Substitutions in a minibinder against Brachionus baculoviral IAP repeat-containing 5-like

The target is baculoviral IAP repeat-containing 5-like from Brachionus, possibly a single domain of it.

Target sequence: MNSNFESKSFLSNRIKSFKGTVFDKQRSKCSAKKMAEAGFYSLQSDSDLVKCYACGIEIQNWSKSSDDPWSVHENQSDCCLYLQLKKSYSQELTVKEFLEVEKYRFLRMNRKIYDQKSVIFKQVLEKIQNLSKDQQIVLTADENNVIKVGVESK

Starting binder sequence: MEEEAEEAFRLFERLTEEIDKIVEEAEEENPGKPLDEGEAEGIWQKLSRLFEKFEELFDEMLERLVRQ

Folding the sequences together gives this model.
């Protein structure tokens, strides 16, 4: 229930993330609703640090009532697909556009994990091709949590 | 063995293809429809479960290869 069900991919959940923050009940351009419509959700209840659910940009030190969340997001990010498809505060994503952003989000946010797993997998396959009956593959992590593929006696 | 290796290398590509099928099916059923979070939640959960399943399959294949 709690894995990705309360995902920040949904506007309502992004709005809820601002409860209790400096953006809650704020009567400025940086209201919780505008922050959420620009793709942001709150990372910390005791700061103004926010993150876009789609492109992952983190932004803090929001100026008072003069900042427009959409403009700040647009100016600081290079190419956020969410902004490109939504185009404005008032325009809603279509179902297709929502899913395209989800594809983008999953591939972008988990790319390093998948790339790392793919490298490990290829290394294991290469070593298996040369493995003796008395040997086995060993996966270990160094002090930097980098996975090493080795071979040892059974 | 070689067939298993080729399948394992293609898991990420398969994930992308399955996502594209879900997106295409949703568009065919709801052409240009604006997002309704209540209706989209089921599709979103399907995507999330697909990602979880592919990650589990990848990990299981890796474990089997290591134990050989």
């Amino acid at each position: 229930m709690n894995s990705n069900f309360e995902s920040k991919s949904f506007l309502s959940n992004r709005i809820k993330s601002f409860k209790g923050t400096v953006f809650d009940k704020q009567r400025s351009k940086c209201s919780a609703k505008k922050m959420a419509e620009a793709g942001f959700y709150s990372l910390q209840s005791d700061s103004d640090l926010v993150k876009c659910y789609a492109c992952g940009i983190e932004i803090q030190n929001w100026s008072k009532s003069s900042d427009d969340p959409w403009s700040v997001h647009e100016n600081q990010s290079d190419c956020c697909l969410y902004l490109q498809l939504k185009k404005s505060y008032s325009q809603e994503l279509t179902v297709k556009e929502f899913l395209e952003v989800e594809k983008y989000r999953f591939l972008r946010m988990n790319r390093k994990i998948y790339d790392q797993k793919s490298v490990i997998f290829k290394q294991v396959l290469e070593k298996i091709q040369n493995l003796s009956k008395d040997q086995q593959i060993v996966l270990t992590a160094d002090e930097n949590n980098v996975i090493k593929v080795g071979v040892e006696s059974k | 063995m070689e067939e298993e290796a080729e399948e394992a290398f293609r898991l990420f590509e398969r994930l992308t293809e399955e996502i594209d099928k879900i997106v295409e099916e949703a568009e065919e059923e709801n052409p240009g429809k604006p997002l309704d979070e209540g209706e989209a939640e089921g599709i979103w959960q399907k995507l999330s479960r697909l990602f979880e399943k592919f990650e589990e399959l990848f990990d299981e294949m890796l474990e089997r290869l290591v134990r050989q």

All structures and changes in binding described here are computed predictions, and none has been confirmed by measurement.

The starting binder is the first template, meaning the best design so far. What happens when it receives F9Y and E37W?

Prediction: A loss. In the template, Phe9 on the first helix rests against target Lys122. Glu37 on the second helix touches target Phe10 and hydrogen-bonds to the backbone of target Leu11 and Ser12 and to the Ser12 side chain. The mutant cannot be placed reliably, so its contacts are unknown. Tryptophan is bulky and cannot accept those bonds, but the added hydroxyl of Tyr9 may also contribute.

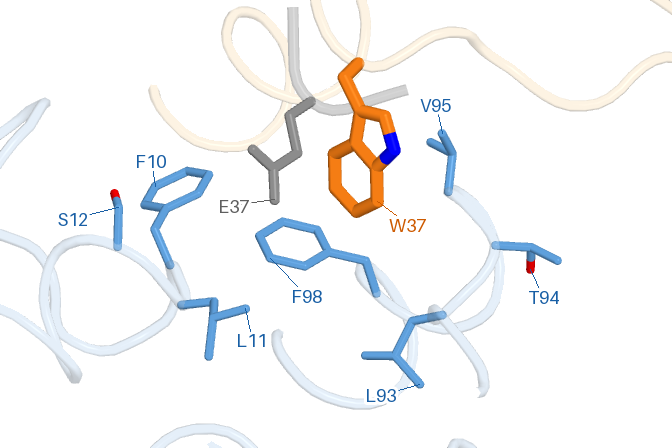
E37W near target Phe10, Leu11 and Ser12, with the old side chain gray, the new one orange and target residues blue. In every panel, a dashed line is a polar contact in that particular model; the text goes by what most predictions agree on, which may be fewer bonds.

How does a mutant with V23F, W44A and F58N compare?

Prediction: The loss is large, and no dependable pose emerges. The template's Val23 contacts target Leu99, and its Phe58 contacts target Lys117 and Phe121. Its Trp44 nestles among the target's Phe5, Ser7, Phe10 and Phe98 and hydrogen-bonds to Glu102. Removing two aromatic side chains probably strips away much nonpolar contact, although crowding by the new Phe23 cannot be excluded.

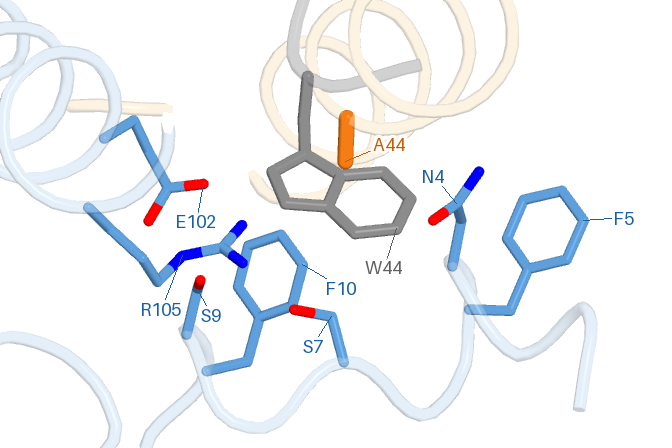
W44A beside target Phe5, Phe10 and Glu102.

What does E37D do by itself?

Prediction: Essentially no change. The shorter Asp37 still touches target Phe10 but gives up the hydrogen bonds to target Leu11 and Ser12. The binder's loop also loses its backbone bonds to target Leu93 and Val95. Meanwhile, binder Ala26 and Leu35 replace Val23 against target Leu99, and binder Leu15 reaches target Tyr114. The new packing may offset the missing bonds. The template is kept.

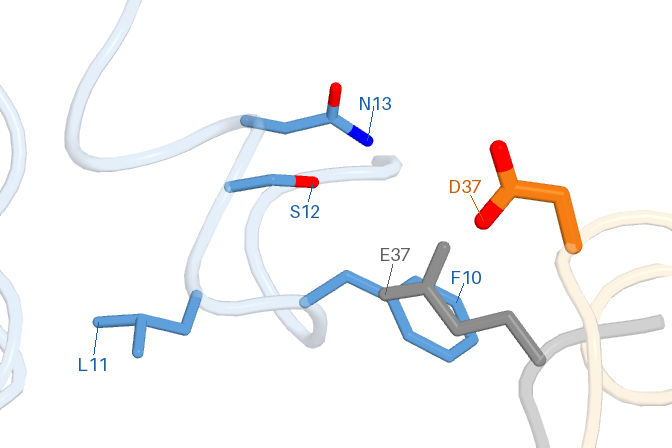
E37D next to target Phe10, Leu11 and Ser12.

What follows from E55L and L65K, both on the second helix?

Prediction: The mutant is about level with the template. Binder position 55 trades a salt bridge with target Lys117 for nonpolar contact with target Ile113. At the helix end, Leu65 lies against the target's Phe121, Val124, Leu125 and Ile128, whereas Lys65 retains only Phe121 and Leu125. Lysine's long hydrocarbon stem may partly stand in for leucine. Neither substitution is adopted.

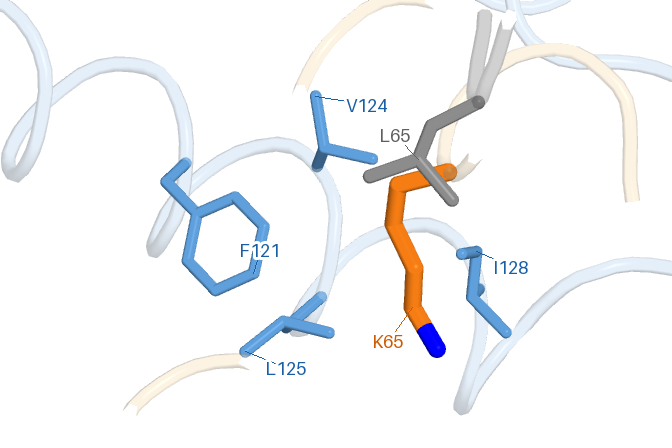
L65K facing target Phe121, Val124, Leu125 and Ile128.

How does M1K, at the binder's amino terminus, fare?

Prediction: No appreciable difference. Binder Met1 only grazes target Ile128, and Lys1 only grazes target Leu125. This position seems too peripheral for the added charge to matter, and the template stays.

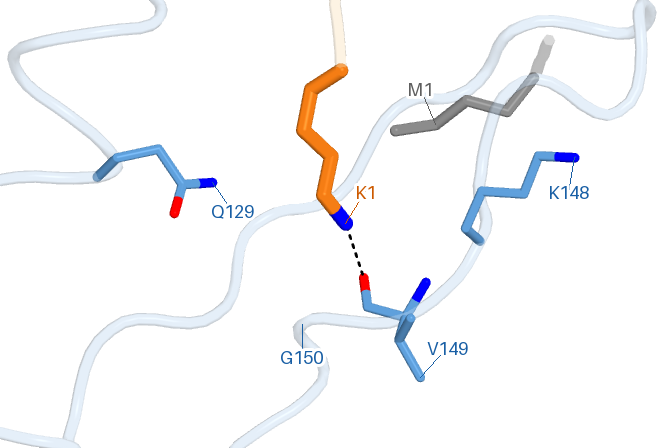
M1K with target Gln129, Lys148, Val149 and Gly150, showing the old binder overlaid on the new pose.

What is the effect of L65M?

Prediction: Again, little changes. Binder Met65 keeps the target's Phe121 and Leu125 while letting go of Val124 and Ile128, just as lysine did. A long, flexible side chain that covers the first pair appears to be sufficient, but gives no reason to replace the template.

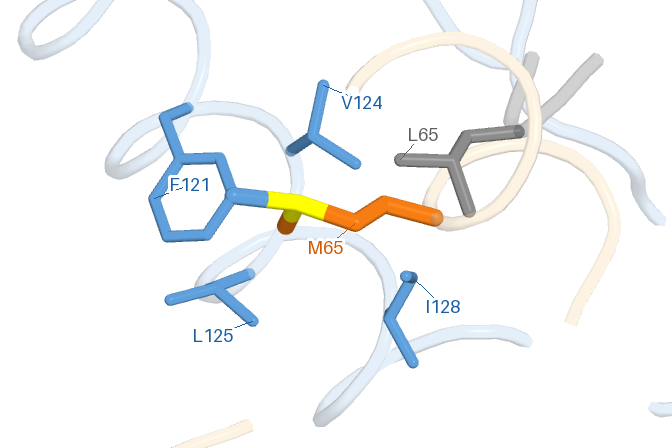
L65M alongside target Phe121, Val124, Leu125 and Ile128.

What if E37D is combined with F51V?

Prediction: This pair gives a loss, with no trustworthy placement on the target. The template's Phe51, midway along the second helix, leans on target Phe106, and valine offers less surface there. Since E37D alone was neutral, the loss points to F51V in this setting, or to the combination of less bulk at position 51 and a shorter acid at 37.

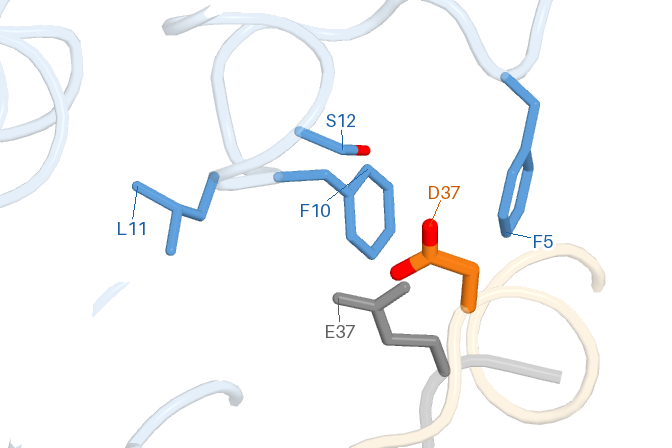
E37D near target Phe5, Phe10, Leu11 and Ser12.

How does the template respond to A5R, E27Q and L65N?

Prediction: With a large loss. In the template, Ala5 and Leu65 both meet target Leu125, while Glu27 lies against target Lys96. The mutant's pose is too uncertain to read. A bulky, charged arginine and a short, polar asparagine plausibly suit the greasy surface around target Leu125 poorly, and glutamine removes a negative charge beside a lysine. Their separate effects are unresolved.

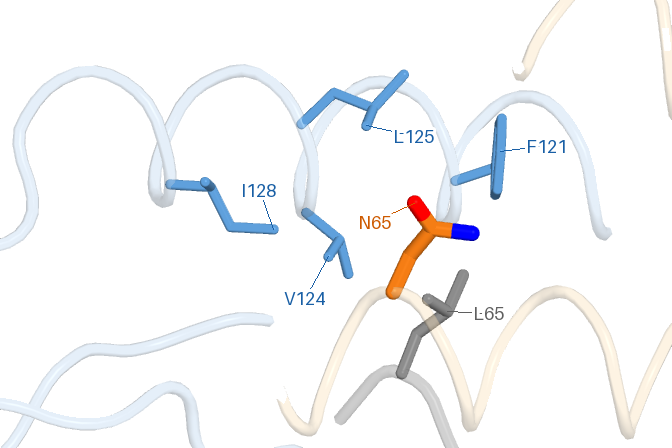
L65N by target Phe121, Val124, Leu125 and Ile128.

What comes of pairing F9L with F51V?

Prediction: A large gain, and this mutant becomes the template. Where binder Phe9 met only target Lys122, Leu9 fits against Ser118, Phe121 and Lys122 on the same target helix. Binder Val51 maintains the contact with target Phe106, and binder Phe12 picks up target Arg111. Leucine may sit more snugly against that helix than a flat ring does. Because F51V also appeared in a losing mutant, F9L is the likelier contributor, but neither is tested alone.

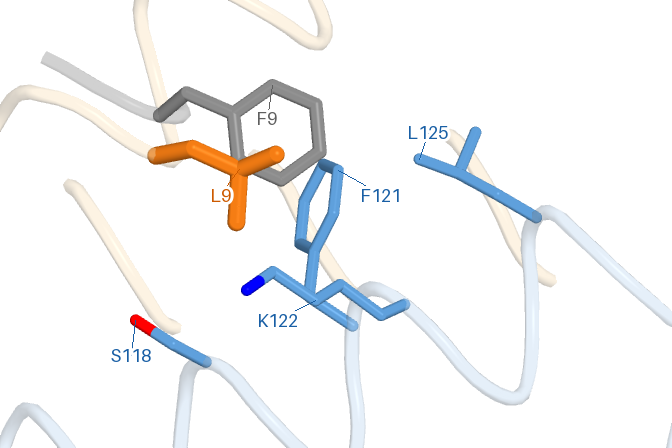
F9L against target Ser118, Phe121, Lys122 and Leu125.

On this template, what do N30F, P31G and A40R produce?

Prediction: A large loss, without a credible pose. Binder Asn30 and Pro31 lie in the loop between the helices and have no lasting contact with the target, while binder Ala40 sits against target Phe98. Arginine may be too big for that spot. Alternatively, exchanging proline for glycine and adding a ring could unsettle the loop.

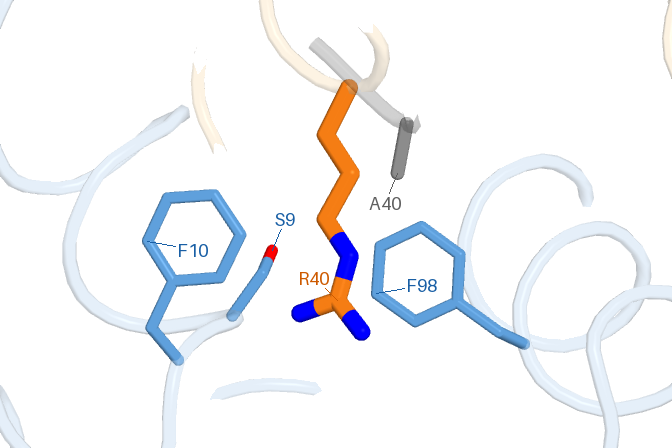
A40R near target Ser9, Phe10 and Phe98.

Where do L9K, F54L and F58H leave the binder?

Prediction: Far behind the template, a large loss. Binder Lys9 abandons the target's Ser118, Phe121 and Lys122 and merely brushes Tyr114. Binder His58 holds on to target Tyr114 and Lys117 but loses Phe121. Binder Ala5 and Ala8 also part from target Leu125 and Phe121, respectively. Binder Leu54 does gain target Asn110, where Phe54 had no steady partner. The pattern suggests that more polar side chains at 9 and 58 undo the nonpolar packing around target Phe121.

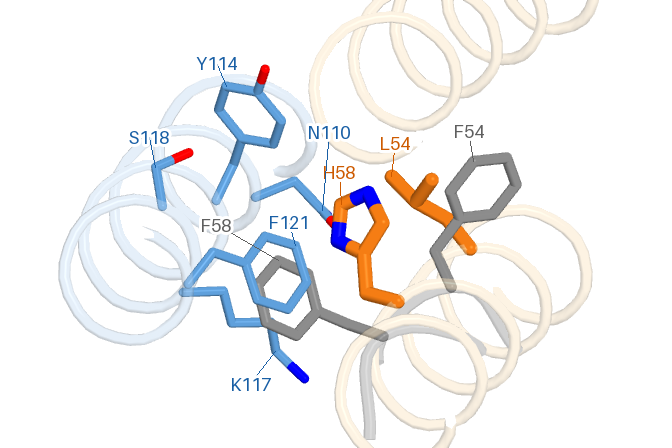
F58H and F54L with target Asn110, Tyr114, Lys117 and Phe121.

What results from S48A, F54W and L65F together?

Prediction: A gain, so all three enter the template. Binder Trp54 reaches the target's Asn110, Ile113 and Tyr114. Binder Phe65 covers target Phe121, Leu125 and Ile128, though no longer Val124, and binder Ala5 loses a contact with Phe121. Binder Ala48, like the serine before it, hardly touches target Phe106. The larger rings may bury more surface, and alanine may steady the helix, but this mutant cannot separate those effects.

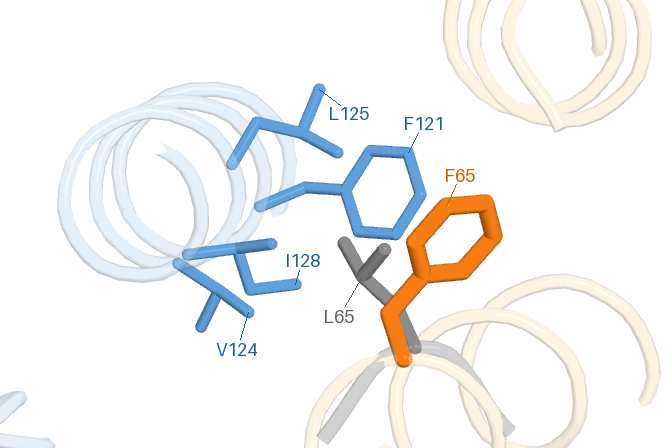
L65F beside target Phe121, Val124, Leu125 and Ile128.

What happens with W44N and L62D?

Prediction: The result is a large loss, and the complex cannot be modelled with confidence. The template's Trp44 contacts the target's Phe5, Phe10, Phe98 and Phe106 and hydrogen-bonds to Ser9 and Glu102. Its Leu62 rests on target Phe121 and Val124. Asparagine is probably too small to fill the aromatic cluster, and aspartate would put a charge against a hydrophobic patch. Either could be costly.

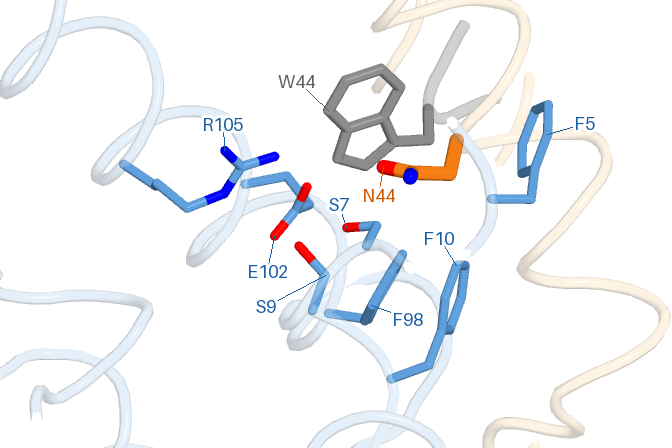
W44N among target Phe5, Phe10, Phe98 and Glu102.

What does W54F, a return to the original residue, do?

Prediction: It brings a gain and is carried forward. Binder Trp54's packing against target Asn110, Ile113 and Tyr114 disappears. Target Tyr114 now hydrogen-bonds to the binder's backbone at Phe54 and Glu55 instead of at Leu9, and binder Ile19 gains target Leu107. The smaller ring may leave room for the tyrosine to settle against the second helix. This also suggests that the previous gain came from S48A, L65F or both, despite the tryptophan's extra contacts.

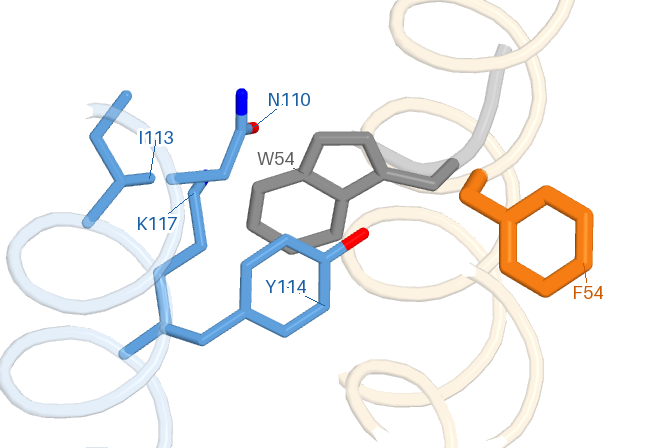
W54F near target Asn110, Ile113, Tyr114 and Lys117.

How do A40R and D59N affect the updated template?

Prediction: They cause a large loss. Binder Arg40 touches target Phe10 as well as Phe98, and binder Trp44 adds target Glu6, but nearby binder Glu37 loses its hydrogen bonds to target Leu11 and Ser12. Binder Asn59, being uncharged, forfeits the salt bridge to target Lys117. Both mutants containing A40R fare badly, which is consistent with crowding at position 40, though the missing salt bridge may share the blame.

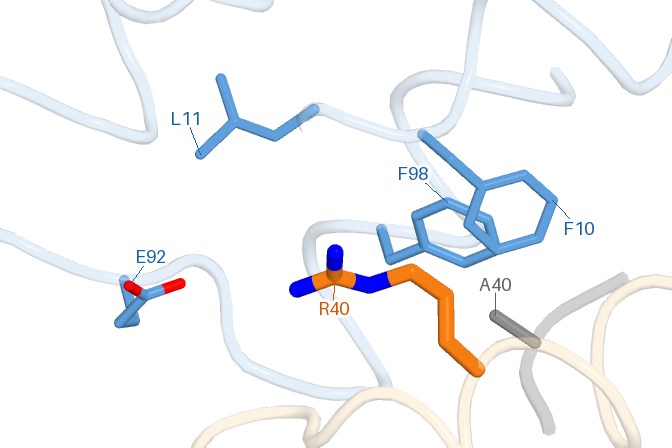
A40R next to target Phe10, Leu11, Glu92 and Phe98.

What about W44Y with E55I?

Prediction: A loss. Binder Tyr44 still lies against target Phe10 and Phe106 and picks up Phe5, but loses Phe98 and the hydrogen bond to Glu102. Binder Ile55 cannot form the salt bridge and only skims target Asn110 and Lys117. Target Tyr114 shifts its bonding to the binder's backbone at Ala8 and Leu9. An earlier mutant containing E55L gave up the same salt bridge at no net cost, so tyrosine's incomplete imitation of tryptophan may matter more.

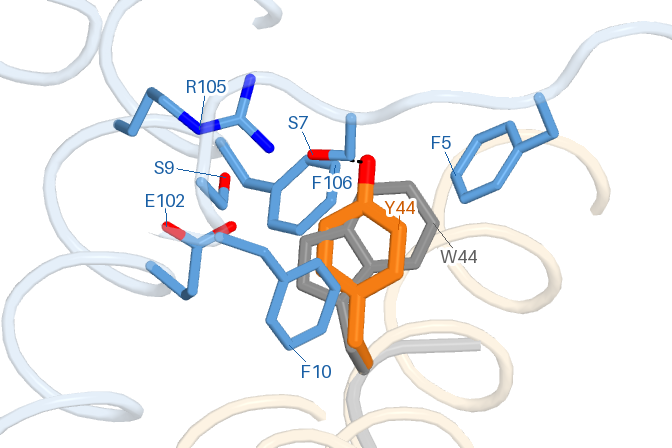
W44Y with target Phe5, Phe10, Glu102 and Phe106.

How does W44Y fare alongside E27D and P31G?

Prediction: Here the loss is large, and no reliable pose is found. Besides replacing Trp44, the mutant shortens binder Glu27, which lies against target Lys96, and removes the loop's proline. The glycine may make the loop too flexible. Both W44Y and P31G have appeared in other losing mutants, but neither is isolated.

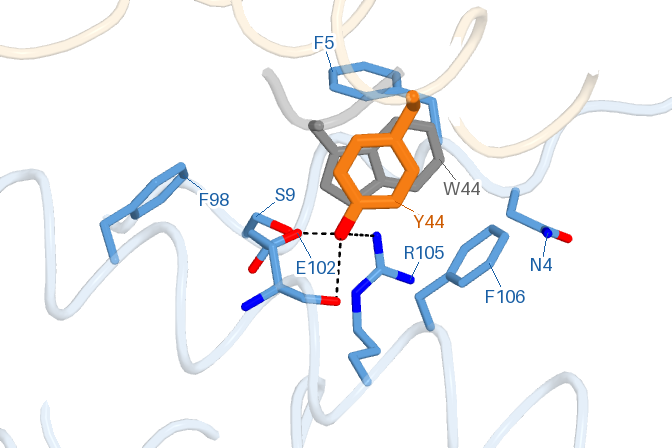
W44Y near target Phe5, Phe98, Glu102 and Phe106.

What does A26F, late in the first helix, do alone?

Prediction: It produces a large loss. Binder Ala26 only just reaches target Val95 and Leu99, whereas Phe26 presses against both. Across the loop, binder Glu37 loses its hydrogen bonds to target Leu11 and Ser12. The ring may wedge this end of the binder out of position. E37D shed those same bonds without a net penalty, so the contacts do not fully explain the size of the loss.

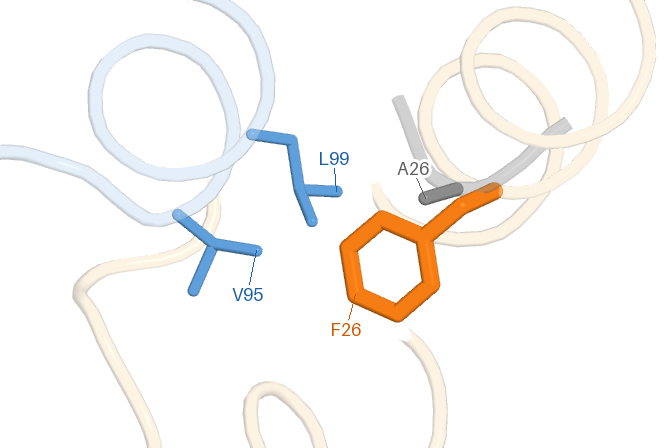
A26F against target Val95 and Leu99.

Which design is best overall?

Prediction: The template left after W54F, which differs from the start by F9L, S48A, F51V and L65F. It shows a large predicted gain over the starting binder, with a confidently modelled interface.

Final binder sequence: MEEEAEEALRLFERLTEEIDKIVEEAEEENPGKPLDEGEAEGIWQKLARLVEKFEELFDEMLERFVRQ

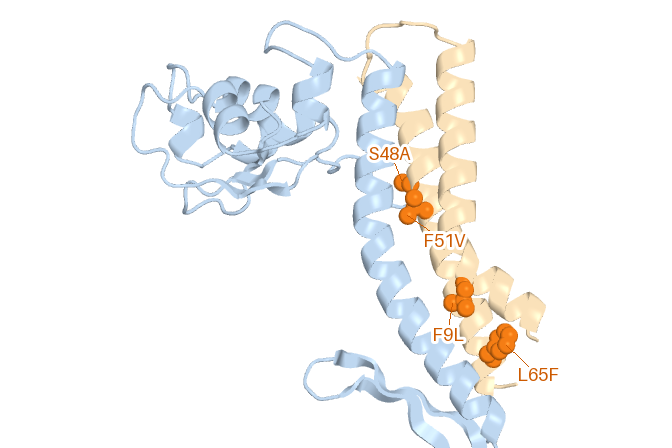
The whole final complex, with the target pale blue, the binder pale orange and side chains that differ from the start as orange spheres.

What does this target want from a binder?

The predictions favor nonpolar coverage of two regions. At the target's cluster of Phe10, Phe98 and Phe106, they favor tryptophan at binder position 44, which also hydrogen-bonds to target Glu102, with alanine at 40 and room for valine at 51. Around target Phe121 and Leu125, they favor leucine at binder positions 9 and 62, phenylalanine at 58 and a sizeable side chain at 65, where phenylalanine is retained and methionine or lysine is tolerated. Near target Tyr114, phenylalanine at binder position 54 is preferred to tryptophan.

The best model also keeps binder acids at 20, facing target Lys103, at 55 and 59, facing target Lys117, and at 37, bonding to target Leu11 and Ser12, though their individual value is less clear.

The predictions argue most directly against a bulky ring at binder position 26. From combined substitutions, they also discourage replacing Trp44, putting arginine at 40 or glycine at 31, and placing polar or charged side chains at 9, 58 or 62.